Designing a nanobody against a bacterial Cupin 2 domain-containing protein

Our target is a Cupin 2 domain-containing protein from bacteria: MPDNGNLLDRLPPPGGDESFDTLFERAGTRIERIVSHGHASPPGFWYDQEQAEWVIVVQGEAVLAFADGERREMRAGDWVTIAPHRRHRVESTGPATVWLAVHVDS

Here is our starting nanobody, numbered sequentially rather than by an antibody scheme: EVQLVESGGGLVQPGGSLTLSCAASGFTFPPKFMAWYRQAPGKKRELVAGVRLSGTKMYMDSVKGRFTISRDNAKNSVYLQMNSLRAEDTAVYYCAATGKGGINPDYWGQGTLVTVSS

Predicted starting complex, target first:
């Protein structure tokens, strides 16, 4: 893995699937860039993950939905912490939406 | 080349259980995402559950709490434990995989039939 970079460089173009690039991974911590272009979780799908997640929208916008009914409208600079096993989904994303996600073991 | 081989389908009574298995071969690196889809007669193929190489899991809401996906990265294998089966779970179940970071499959298995009937 490179030891430096810019999150906004070499963004995948629209028309493909979301991209997930691991930027850093050591001892129970994983940091990844996610690039979305209008992508959303498939209807009725929920993520359920072992690690806690801290995620920020660096560019663009998104809506996260949680199974308990909470919705978070996120624009550039907005972040959220997602507890382990808290079910969530991406309801929507805007064009060229860039996320930085940090996953940490409990 | 790349092959996905499903097993474990069959006939089971409502409330019963089955375990589906899928072995992947021919990948240079472990698939980034492995999943189970299903297709019932007259319906579109739908994603049922998925798991990333990292272990992050996704579930269709209607199977949450009844189905559990898992993967063994050393064997490039994915499993679907199906409990409390219902008639509406009757379908051909397909193993799928992607080598890229997304969830849209690049590769598909042949399918295994699950029938839930009295």
């Amino acid at each position: 893995m490179p030891d430096n970079g810019n999150l906004l460089d070499r963004l995948p173009p629209p028309g493909g699937d979301e991209s997930f690039d691991t930027l850093f991974e050591r001892a129970g911590t994983r940091i990844e860039r996610i690039v979305s272009h209008g992508h959303a979780s498939p209807p009725g799908f929920w993520y359920d993950q072992e690690q806690a997640e801290w995620v920020i929208v660096v560019q663009g916008e998104a809506v996260l939905a949680f199974a308990d009914g909470e919705r978070r409208e996120m624009r550039a600079g907005d972040w959220v912490t997602i507890a382990p096993h808290r079910r969530h989904r991406v309801e929507s994303t805007g064009p060229a939406t860039v996320w930085l996600a940090v996953h940490v073991d409990s | 080349e790349v092959q996905l081989v499903e097993s474990g389908g069959g006939l089971v009574q409502p409330g019963g259980s089955l375990t589906l298995s899928c072995a992947a071969s021919g990948f240079t690196f472990p698939p980034k995402f492995m999943a189970w889809y299903r297709q019932a007669p007259g319906k579109k193929r739908e994603l049922v559950a998925g798991v990333r190489l990292s272990g992050t899991k996704m579930y269709m809401d209607s199977v949450k709490g009844r189905f559990t996906i898992s993967r063994d990265n050393a064997k490039n294998s994915v499993y679907l434990q199906m409990n409390s089966l219902r008639a509406e779970d009757t379908a051909v179940y397909y193993c799928a995989a992607t080598g890229k970071g997304g969830i849209n499959p690049d590769y598909w298995g042949q399918g295994t039939l699950v029938t839930v009937s009295s």

All structures and binding outcomes here are a model's predictions, not measurements.

The first trial is G102S, in the binder's CDR3. Binding-wise, the variant is predicted to be impaired. Gly102 only grazes the target's Asp17, Glu18 and Phe20, yet with serine the model cannot place the nanobody reliably. Perhaps the loop needs glycine's small size or flexibility.

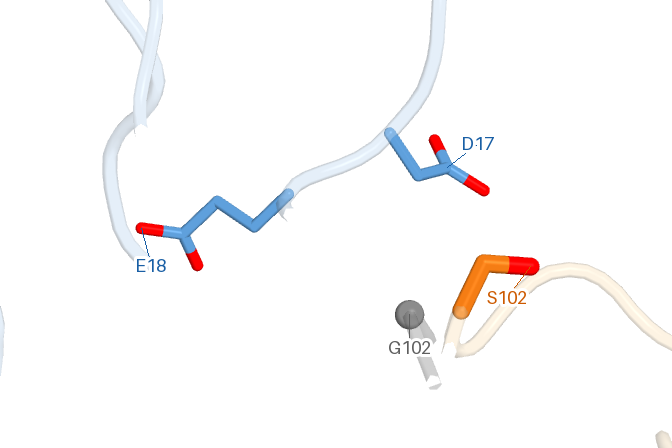
G102S beside target Asp17 and Glu18, with the old side chain gray, the new one orange and target residues blue. Throughout, dashed lines are the polar contacts of just the one model drawn; only those that persist from model to model count as bonds in the text.

Next, T98N comes together with N104D. Per the model, the pair probably lowers affinity. Thr98 has no lasting contact, while Asn104 hydrogen-bonds to the target's Asp17. The variant yields no trustworthy complex, so we cannot tell which swap is responsible.

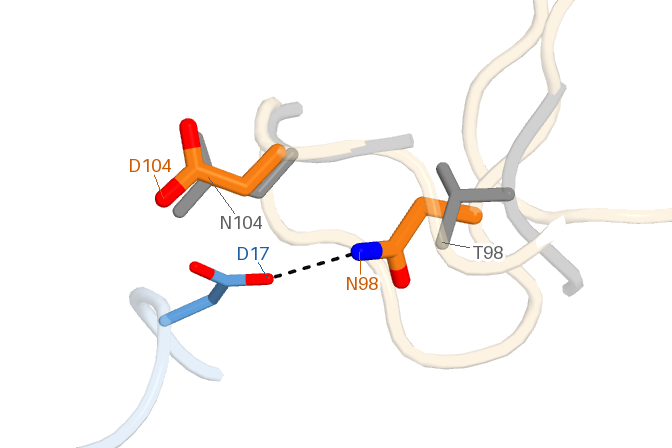
N104D and T98N, with target Asp17.

Now Y59W with I103R: a probable impairment, by prediction. Tyr59 pairs its backbone with that of target Trp46, and Ile103 rests on target Pro42 while making a backbone hydrogen bond to Asp17. With a bulkier ring and a new charge, the binding geometry becomes uncertain.

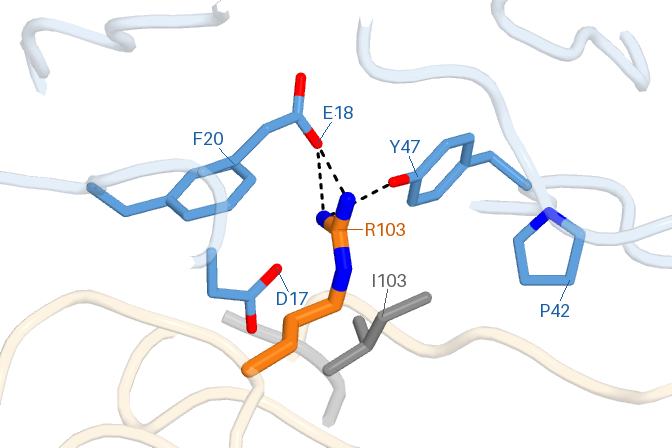
I103R among target Asp17, Phe20, Pro42 and Tyr47.

For this binder, L53V with I103F is predicted to help binding. Position 53 makes no steady contact either way. Phe103 keeps isoleucine's contacts with target Asp17 and Pro42, and elsewhere the binder's Lys32 gains a hydrogen bond to the backbone of target Phe20 and a salt bridge to Asp21. Aromatic rings often sit well against proline, but neither swap can take sole credit. Both carry forward as our baseline, the best design so far.

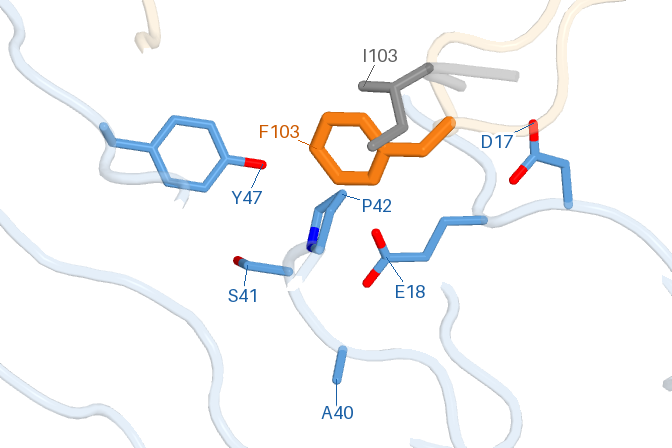
I103F near target Asp17, Pro42 and Tyr47.

We move to CDR2 for S54E and T56M. Binding-wise, this variant is modelled as impaired. Glu54 still lies against target Arg30, but brings a negative charge near target Glu32, a plausible penalty. Met56 settles on target Tyr47, which threonine only brushed. Meanwhile, the binder loses its new Lys32 contacts and the hydrogen bond from its Arg52 to Tyr47.

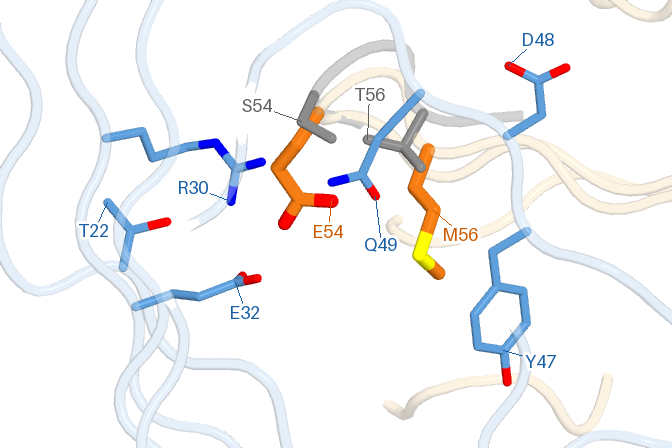
S54E and T56M, with target Arg30, Glu32, Tyr47 and Gln49.

What about N104D alone? Per the model, it probably does not alter affinity. Aspartate keeps the backbone hydrogen bond to target Asp17, while asparagine's other hydrogen bond gives way to simple packing. That casts suspicion on T98N in the earlier pair, although the baseline has since changed. Asn104 stays.

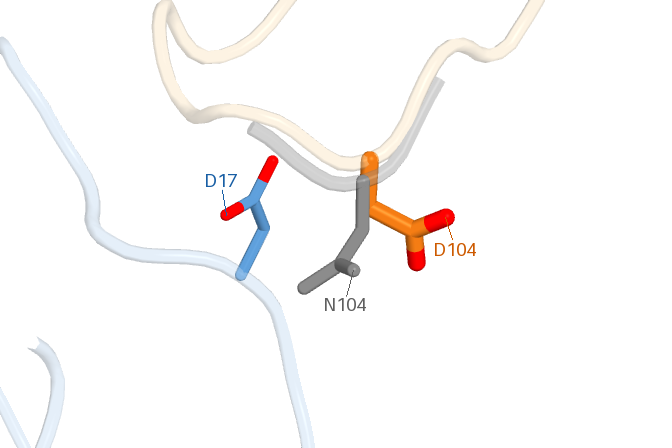
N104D beside target Asp17.

Now T56V: a probable improvement in computed binding. Threonine only skims the target's Arg30, Tyr47 and Gln49, whereas valine nestles against Tyr47 and Gln49. The swap trades a hydroxyl for a methyl at nearly constant size, which suggests that this spot prefers a compact, nonpolar group. Val56 joins the baseline.

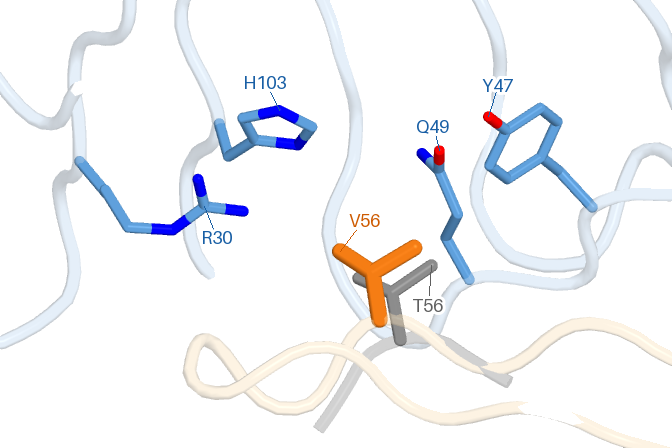
T56V among target Arg30, Tyr47 and Gln49.

The next trial combines R52K and F103Y, and is predicted to hinder binding severely. Lys52 still touches target Phe20, but exchanges arginine's hydrogen bond to Tyr47 for a salt bridge with Glu32. Tyr103 leaves target Pro42 for Glu18 and Phe20, and hydrogen-bonds to Asp17 and Tyr47. Other contacts appear too, so notice that a busier interface can fare worse. The lost interactions may simply matter more.

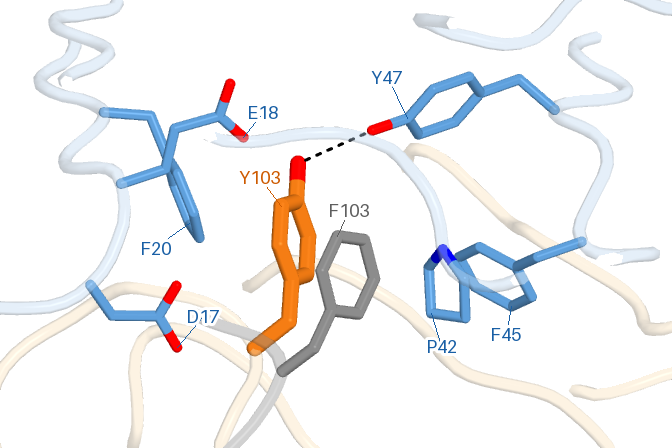
F103Y with target Asp17, Glu18, Phe20, Pro42 and Tyr47.

G102S returns, on the present baseline. Binding-wise, it is again predicted to be impaired. This time we have a complex to inspect: serine brushes target Asp17 and Phe20, where glycine brushed Asp17 and Glu18, and the binder even gains packing elsewhere. The contacts do not explain the loss.

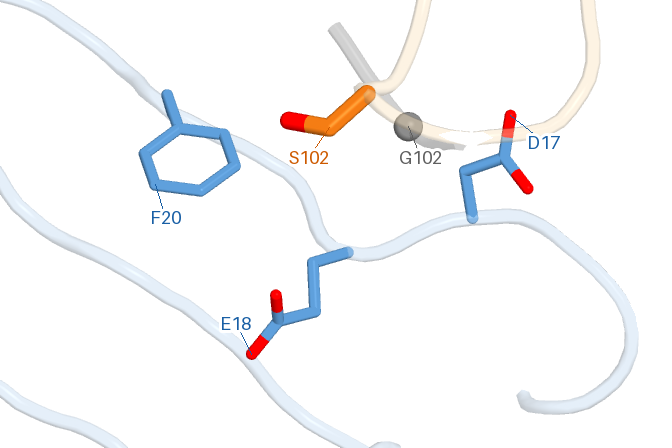
G102S near target Asp17, Glu18 and Phe20.

Next door is G101Y. Per the model, it probably lowers affinity. Tyrosine leans on target Phe20, which glycine hardly reaches, and the binder's Tyr59 picks up contact with target Asp48. Both look favorable, so the cause is unclear.

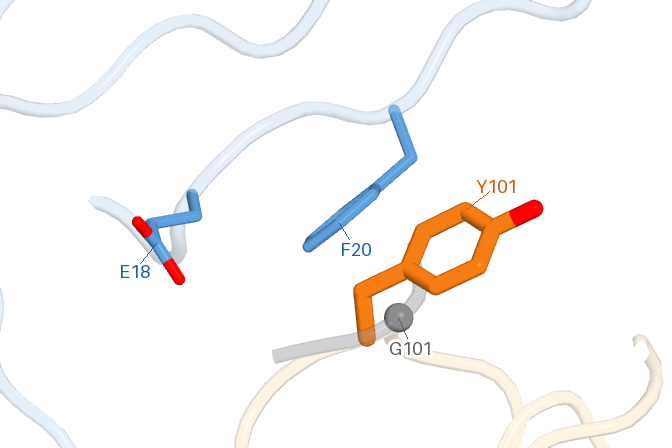
G101Y beside target Glu18 and Phe20.

Back in CDR2, M58Y: a large predicted impairment. Met58 lies across the target's Phe45, Trp46 and Tyr47, and with tyrosine no convincing arrangement emerges. Presumably flexible methionine molds itself to this aromatic surface in a way that a rigid ring cannot.

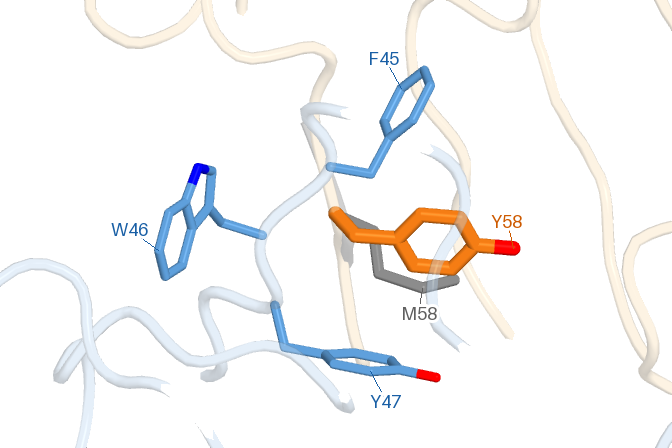
M58Y with target Phe45, Trp46 and Tyr47.

For this binder, Y59H is expected to hinder binding. Histidine preserves the backbone pairing with target Trp46, and CDR3 even adds backbone hydrogen bonds to target Asp17 and Glu18. The contacts offer no explanation, though the tyrosine ring might help support the nanobody's own strand.

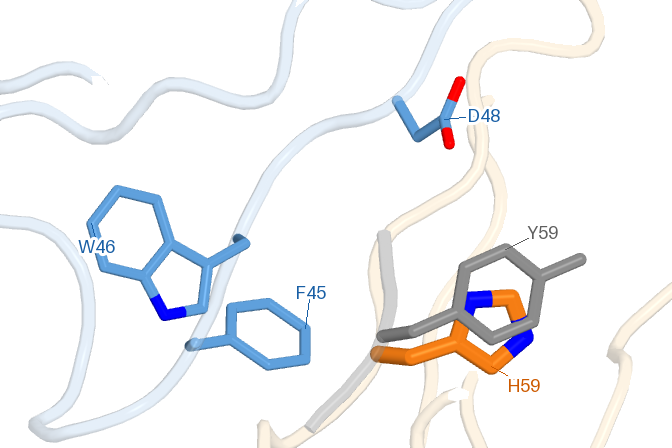
Y59H alongside target Phe45, Trp46 and Asp48.

Then comes R52V. Binding-wise, the variant is greatly impaired in the model. Arg52 both rests on target Phe20 and hydrogen-bonds to Tyr47, and with valine the nanobody has no dependable placement. Alongside the lysine variant, this suggests that arginine's reach and its flat, hydrogen-bonding tip both matter.

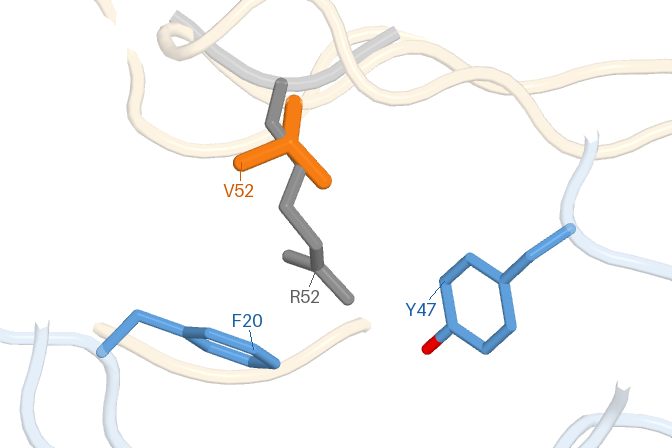
R52V with target Phe20 and Tyr47.

Now take S54T with V56A. Per the model, these swaps probably lower affinity. Thr54 stays against target Arg30 but lacks serine's hydrogen bond, and Ala56 touches target Gln49 but no longer Tyr47. The binder's Asp61 also loses its salt bridge to target Arg87. New backbone hydrogen bonds from CDR3 apparently do not compensate, and either swap could be responsible.

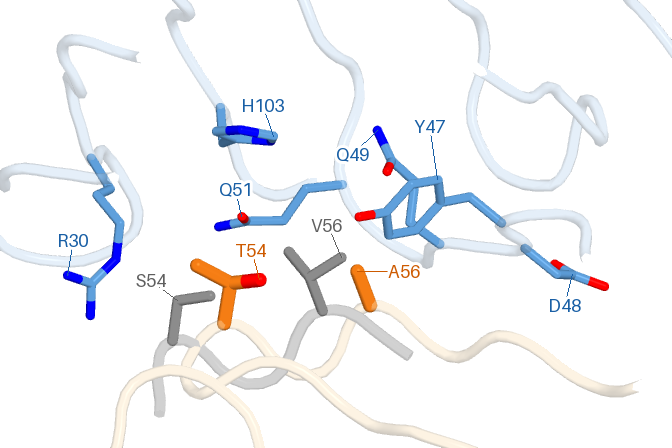
V56A and S54T near target Arg30, Tyr47 and Gln49.

V56I together with N104D: a probable impairment, says the model. Isoleucine keeps valine's contact with target Tyr47 but loses Gln49, while position 104 scarcely meets target Asp17 before or after. Since N104D looked neutral on an earlier baseline, the larger side chain at 56 is the likelier cause.

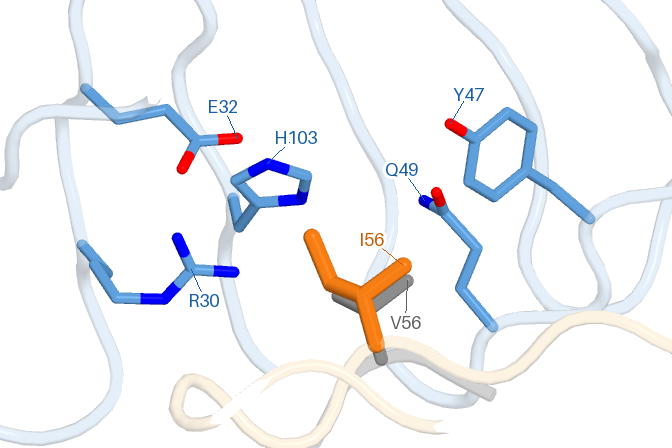
V56I among target Arg30, Tyr47 and Gln49.

For this binder, K100T with G101Y is predicted to help binding. Lys100 only grazes target Glu18, whereas Thr100 sits against Asp17 and hydrogen-bonds to it. Tyr101 again leans on target Phe20. Elsewhere, the binder's Lys57 gains a salt bridge to target Glu50, and its Tyr59 meets target Asp48. G101Y alone fared worse on this same baseline, so adding K100T makes the difference, perhaps by anchoring the loop. We do not know whether Thr100 needs the tyrosine. Both swaps are kept.

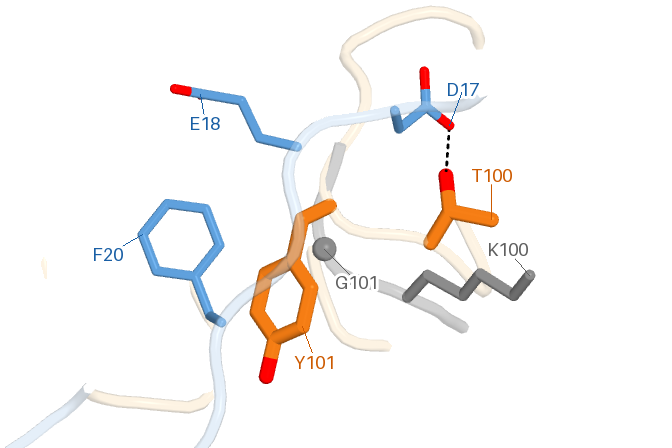
G101Y and K100T, with target Asp17, Glu18 and Phe20.

That gives us the best design overall, carrying L53V, T56V, K100T, G101Y and I103F: EVQLVESGGGLVQPGGSLTLSCAASGFTFPPKFMAWYRQAPGKKRELVAGVRVSGVKMYMDSVKGRFTISRDNAKNSVYLQMNSLRAEDTAVYYCAATGTYGFNPDYWGQGTLVTVSS

It is predicted to bind far better than the starting nanobody, with moderate confidence in the modelled interface.

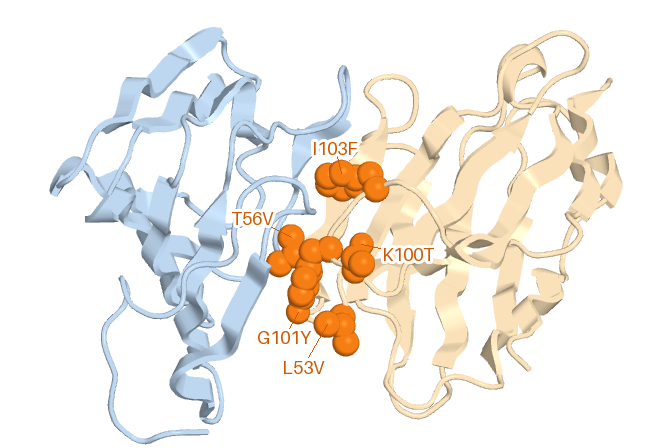
The whole final complex, with the target pale blue, the binder pale orange and side chains that differ from the start as orange spheres.

So what does this target want? The predictions favor backbone pairing, from the binder's Lys57, Tyr59 and Asp61 to the target's Asp48, Trp46 and Gly44. Around that, they favor nonpolar cover for the target's aromatic rings: binder Leu47, Met58 and Met60 on Phe45, and Met58 and a compact Val56 on Tyr47. They also favor arginine at binder position 52, spanning target Phe20 and Tyr47. In CDR3, the preferred combination is a small hydrogen-bonding Thr100 at target Asp17, aromatic Tyr101 at target Phe20, glycine at 102, and nonpolar Phe103 at target Pro42.

The predictions argue most strongly against shortening Arg52 or putting tyrosine at 58. They also disfavor serine at 102, histidine at 59, and Tyr101 without Thr100. More tentatively, since these swaps came in pairs, they discourage replacing Ser54, particularly with an acid near target Glu32, and going larger or smaller than valine at 56.